# Designing a minibinder against thioredoxin

Target, thioredoxin from Alphaproteobacteria: MSETCQIVCGHCGRTNRLPAERAPEAARCGVCHQALFTGHPIEVDEEGFQRHVANNEIPVLVDVWAPWCGPCRAMAPMYERAARELEPKVRLLKLNSDNTPNLSSRLNITGIPTLLLMRGGREVARHAGAMDARSIVAWTQAGLTDS

Starting binder: MSERERRRRAAGYLEGQEPLTEAEERLYEALERASDRIQRYMRRNGATPALRALRDRIQDIMFYYFFRRR

Here is the predicted structure of the unmutated complex.
């Protein structure tokens, strides 16, 4: 595909351009020098959500959750496991819906947990309900193949 | 309890799945606390394969027994 790829830093939010062939595990932000991929999802607020969705040239997976939600809390370790497998080809975010009611409304979130798959600044798939790690990975990969 | 709060409490269940009983909720919360304590211990004292396996097993039970059980 392209020889470079635009990646938003999960720590400082700055946009980085990486050579496609460089090992992503070693890649660091040119501004804050933190690793661009840590194997963990990134917690974001509304501004962070918009930045990652708009400026990443890789797909972005979003777990819309809340602390009071039992199934959300049970899924969190599964989502962590999925991140280790999907990175660096997919950026994984966590969006706490209690802290982002306007964004959750605009995204038409009617139940949690909800996984949103974003590509090129737009939503390409969503899944309502908790999934285990293997299901999250398989669902995400299927959504990227079909779009 | 508000309608908004009620809908949030129902979120995440599969169609037709029953909510947890009080006894199941108590057990689930105890497992959650145990998993959290193991994680905190590992952060302070270093992780081992055995402690990671125990935490992971507890987390699997929390998910598969309580939310994937049929």

All structures and outcomes here come from comparing computed predictions, and none has been measured.

## The binder's second and third helices

Would D56G+F63I in the starting binder be a gain or a loss for binding?

Prediction: A large loss. In helix 3, F63 lies against target A74, M75, M78, A130, M131 and D132, while D56 grazes target R81. The new design has no reliable placement on the target. Isoleucine may cover this mostly nonpolar patch poorly, and glycine may loosen the helix, but their effects cannot be separated.

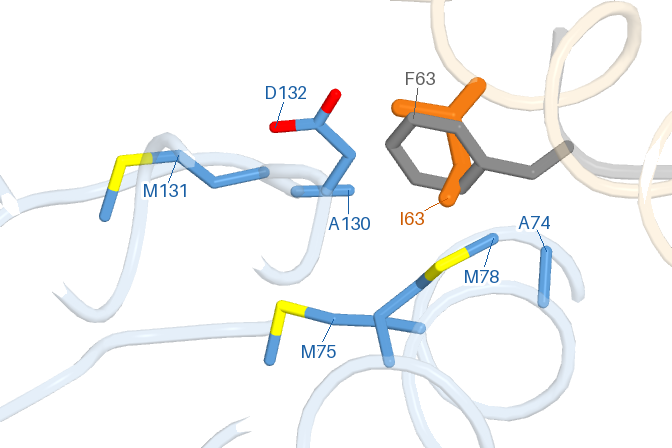
F63I beside target A74, M75, M78, A130, M131 and D132, with the old side chain gray, the new one orange and target residues blue. These views use one predicted model apiece and draw its polar contacts as dashes; only those that persist from model to model count as bonds in the text.

Can R55F be regarded as beneficial for engaging the target?

Prediction: No, it is detrimental. Binder R55, in helix 3, has no lasting contact with the target, yet phenylalanine there leaves the binding arrangement uncertain. The contacts do not explain why.

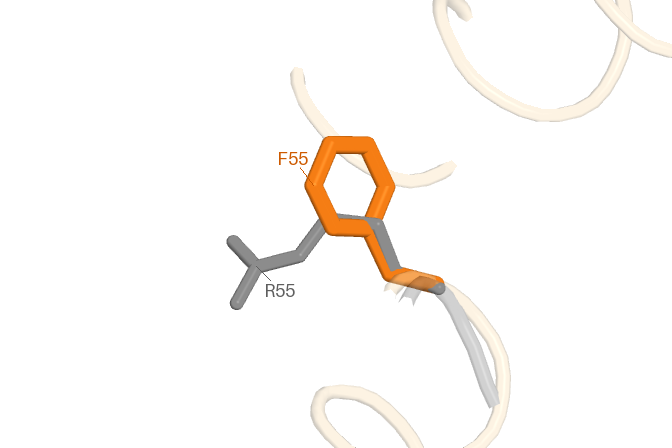
R55F, with no target residue near enough to draw.

With E32F, would the binder hold the target more firmly?

Prediction: No, less firmly. E32 in helix 2 rests against target R73 and forms a salt bridge with it. Phenylalanine has no charge to pair with the arginine, which is probably why this design finds no convincing fit.

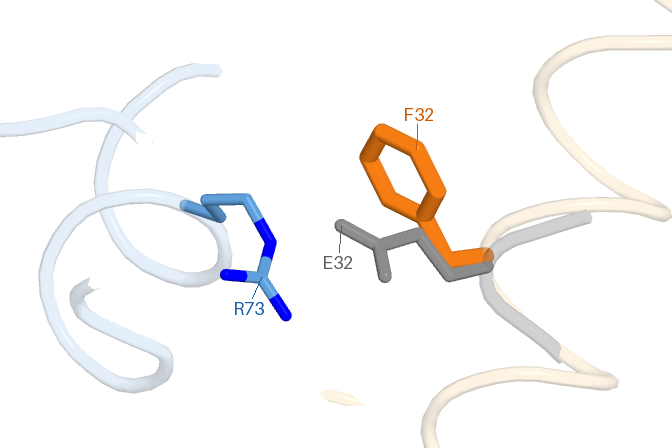
E32F overlaid on the earlier design's pose, beside target R73.

Would binding gain or lose from D56Y+F67R?

Prediction: It loses. F67 in helix 3 covers target G70, P71 and A74, whereas D56 only brushes target R81. After the replacements, the binder's position is unclear. A charged arginine seems ill suited to that nonpolar surface, though the bulky tyrosine may contribute.

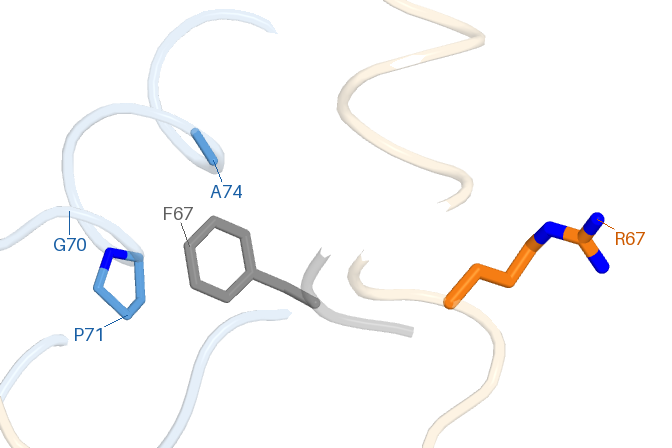
F67R overlaid on the earlier design's pose, beside target G70, P71 and A74.

## The binder's tail and neighboring helices

Does R68G benefit engagement of the target?

Prediction: Yes, it is beneficial. Binder R68, just past helix 3, skims target D132, and glycine keeps no lasting contact. Elsewhere, binder Y13 comes to rest on target P71. A smaller, more flexible residue may let the binder settle differently. R68G is carried forward in the best design so far.

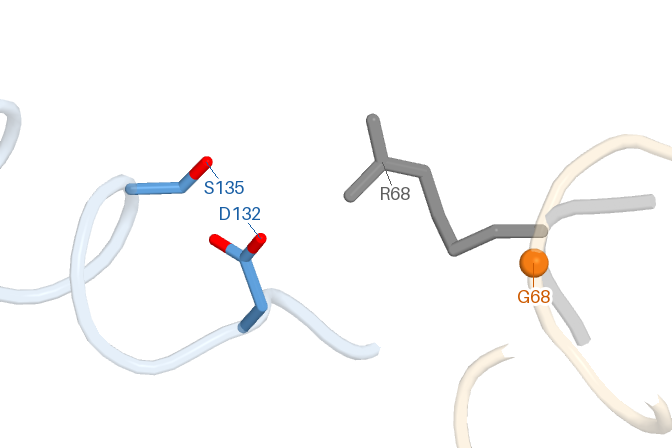
R68G beside target D132 and S135.

Would D60E+F67A give a firmer hold than the best design so far?

Prediction: No, a far weaker one. In helix 3, D60 forms a salt bridge with target R81, and F67 covers target G70, P71 and A74. The altered binder cannot be placed reliably. Alanine lacks the covering ring and glutamate moves the charge farther out, so either could be responsible.

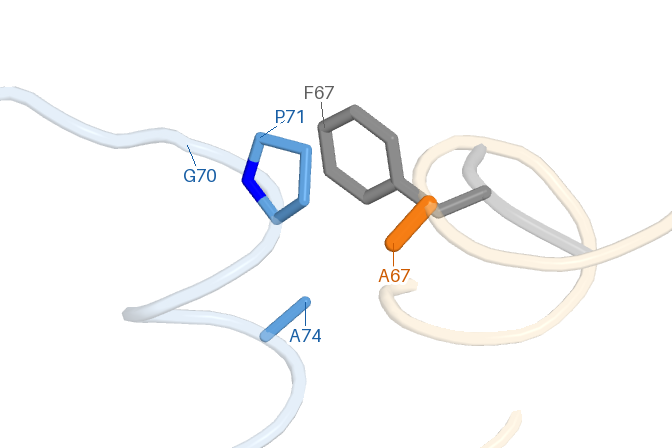
F67A beside target G70, P71 and A74.

Is R7M+D60Q a gain or a loss for binding?

Prediction: A large loss. R7 in helix 1 leans on target W68, and binder D60 pairs with target R81. No dependable arrangement emerges once both are replaced. Neutral glutamine cannot form the salt bridge, a plausible cause, although R7M may share the blame.

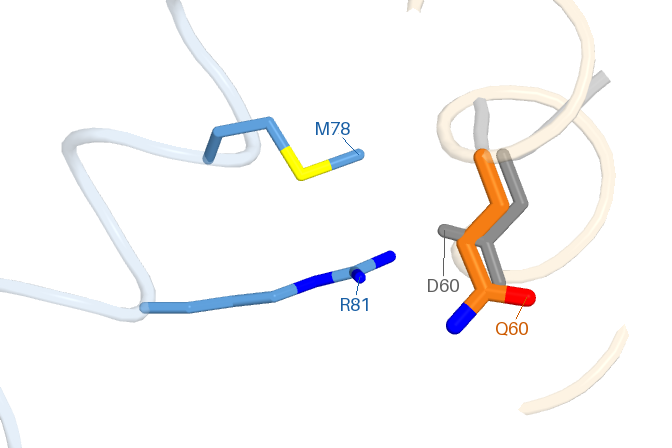
D60Q overlaid on the earlier design's pose, beside target M78 and R81.

Can Y28V+D56E be considered helpful for engaging the target?

Prediction: No, it is inconsequential. Y28 in helix 2 touches target A74 and hydrogen bonds to the backbone of target G70 and A74, all of which the shorter valine gives up. In helix 3, D56E reduces a backbone hydrogen bond with target R81 to a glancing contact. Binder Q59 gains a hydrogen bond to that arginine, perhaps compensating. Neither replacement is kept.

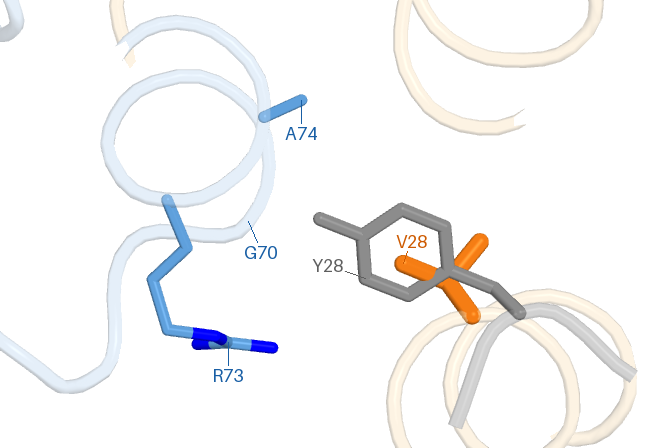
Y28V beside target G70, R73 and A74.

## The binder's first loop and the helical face

With L20F, would the binder grip the target more firmly?

Prediction: No, less firmly. Neither side chain at this loop position has a steady contact with the target, so the effect appears indirect. Binder Y28 loses its hydrogen bond to target G70, binder E32 stops lying against target R73, and binder R55 nears the similarly charged target R84. These changes seem to outweigh new contacts from binder A11 to target W68 and binder Y13 to target C69.

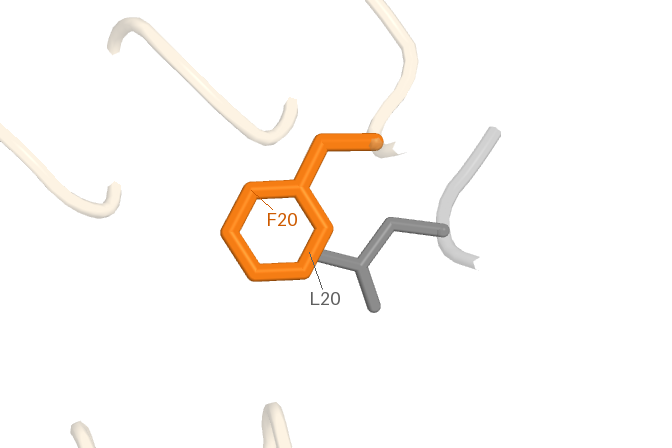
L20F, with no target residue close enough to show.

Would D60E+F63L mean a gain or a loss in binding?

Prediction: A loss. Binder D60's salt bridge with target R81 gives way to a faint contact between E60 and target M78. Binder L63 still meets target A74, M78 and D132, but misses M75, A130 and M131, which phenylalanine reaches. Both replacements preserve the general chemistry, suggesting that length and shape matter at one or both helix 3 positions.

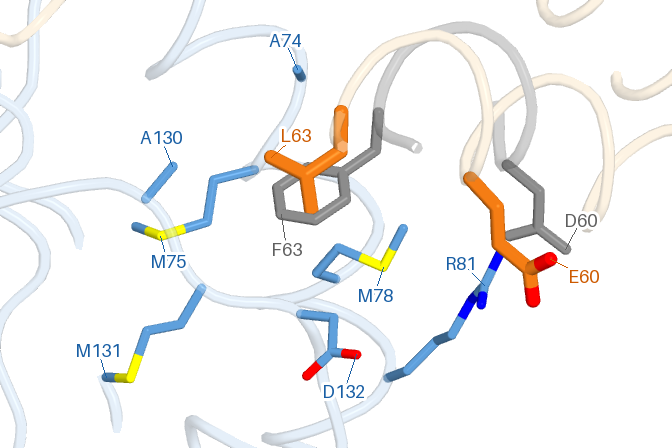
D60E+F63L beside target A74, M75, M78, R81, A130, M131 and D132.

Is L14P+Q59H beneficial for engaging the target?

Prediction: Yes, it is beneficial. Binder loop position 14 has no lasting target contact before or after, and H59 in helix 3 sits against target P77 as glutamine does. The contacts leave the gain unexplained, though proline might stiffen the loop or the histidine ring might fit P77 better. Both replacements join R68G in the best design so far.

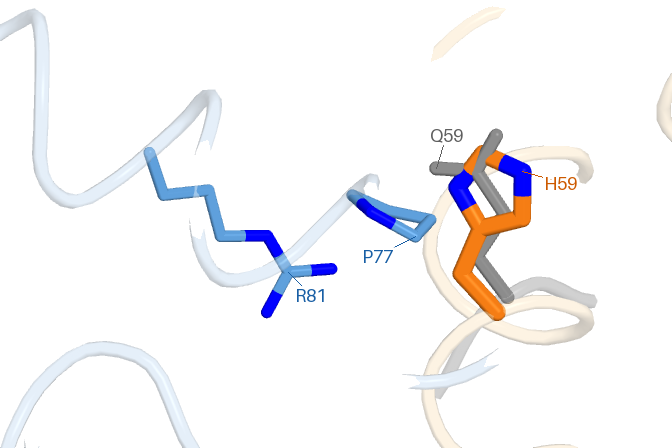
Q59H beside target P77 and R81.

## Around target W68 and the binder's first loop

Would A11L make the binder hold on more firmly?

Prediction: No, about as firmly as before. A11 in helix 1 lightly brushes target W68, C69, P71 and I112, while leucine rests on W68 alone. The fuller nonpolar contact may simply offset the lighter ones lost. Alanine stays.

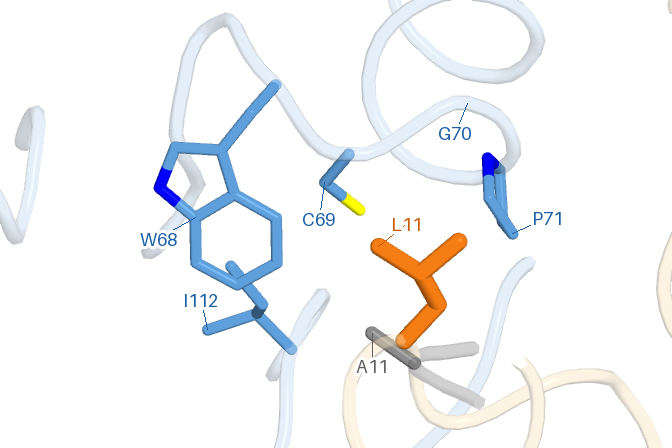
A11L beside target W68, C69, G70, P71 and I112.

Does G16A+Y28F bring a gain or a loss for binding?

Prediction: A gain. In the binder's loop, A16 just reaches target I112, where glycine has no steady contact. In helix 2, F28 lacks tyrosine's hydroxyl and its hydrogen bonds to the target backbone, but lies against target R73 and A74. The binder shifts: its Y13 leaves target P71 and meets target I109, and its G12 loses a backbone hydrogen bond with target I112. Better nonpolar packing may outweigh the lost bonds, though neither replacement can be credited alone. Both enter the best design so far.

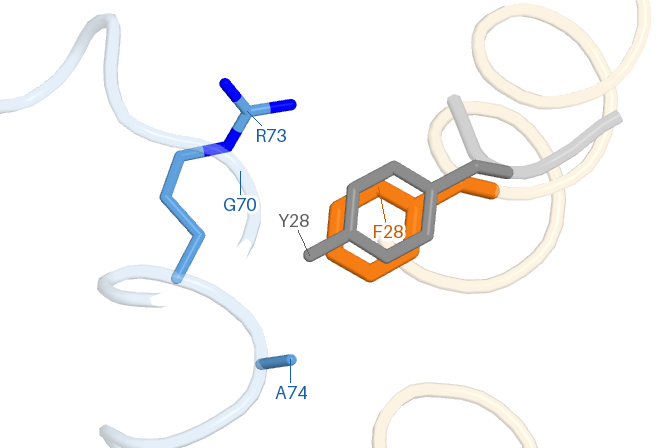
Y28F beside target G70, R73 and A74.

Can E15M+M62A be counted as a benefit to target engagement?

Prediction: No, it makes little difference. In the binder's loop, E15 grazes target P71, whereas M15 nestles against target W68, C69 and P71. In helix 3, alanine gives up M62's faint contact with target R73 and A74. Binder F28 also reaches target G70. The replacements may offset each other, and neither is kept.

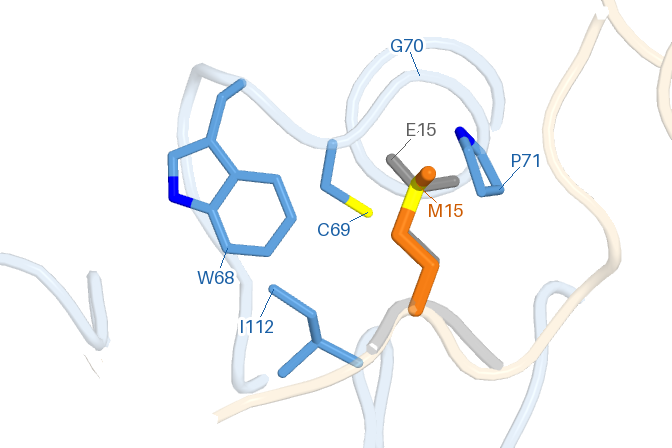
E15M beside target W68, C69, G70, P71 and I112.

Given E15P+L20F, would the binder hold the target more tightly?

Prediction: No, less tightly. Proline removes binder E15's light touch on target P71, and loop position 20 still has no steady contact. The binder shifts, parting its Y13 from target I109 and its F28 from target R73. A reshaped loop could be the cause, but L20F is unfavorable alone in an earlier design, so proline's share is unknown.

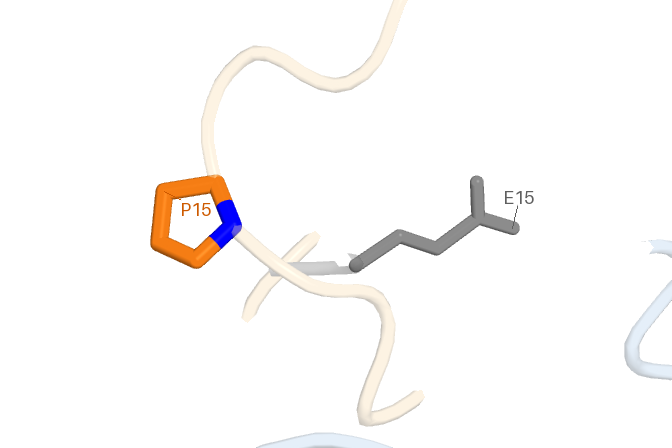
E15P with the old binder overlaid on the new pose and no target residue near enough to draw.

Would L20F+R55L be a gain or a loss for binding?

Prediction: A loss. Neither binder position, in the loop or in helix 3, has a lasting target contact before or after, so contacts offer no explanation. The outcome agrees with the other L20F designs and leaves the role of R55L open.

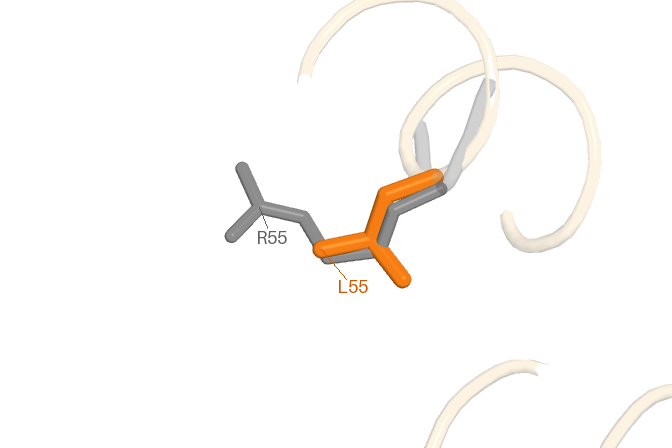
R55L, with no target residue close enough to show.

## The whole interface

The best design overall carries L14P+G16A+Y28F+Q59H+R68G. It is predicted to bind far better than the starting binder, and its interface is modelled with confidence.

Its sequence: MSERERRRRAAGYPEAQEPLTEAEERLFEALERASDRIQRYMRRNGATPALRALRDRIHDIMFYYFFGRR

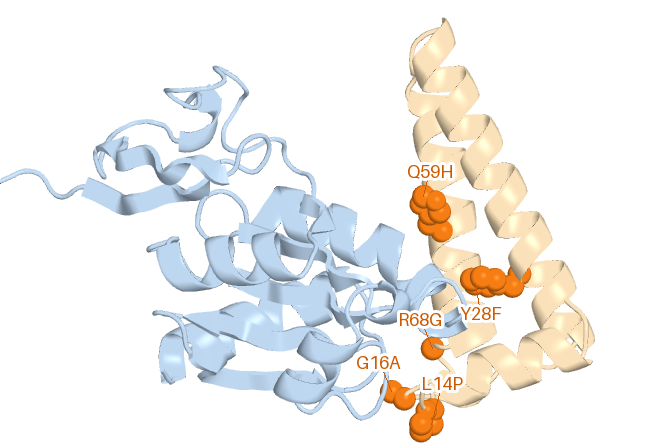
The final complex, with the target pale blue, the binder pale orange and side chains that differ from the start as orange spheres.

The predictions favor aromatic rings over this target's nonpolar surfaces. Binder F63 spans the patch around target M75, M78 and M131, and binder F67 covers target G70, P71 and A74. Binder Y13 lies against target W68, I109, G111 and I112, while binder Y64 hydrogen bonds to target D132. Binder F28 against target R73 and A74, and binder H59 against target P77, also fit this pattern, although each arrives with a second replacement. Hydrogen bonds from position 28 appear dispensable.

They also favor acidic side chains facing the target's arginines: binder E29 and E32 pair with target R73, and binder D60 pairs with target R81, supported by a backbone hydrogen bond between that arginine and binder D56. At the binder's margins, they favor glycine at 68 and accommodate proline at 14 and alanine at 16.

They disfavor phenylalanine at binder positions 20, 32 and 55, even though 20 and 55 have no steady contact with the target. Every design that replaces D60, F63 or F67 also fares worse, always with two replacements made together. The safest reading of the predictions is to keep the short aspartate and both rings, and to avoid assuming that a similar side chain will do.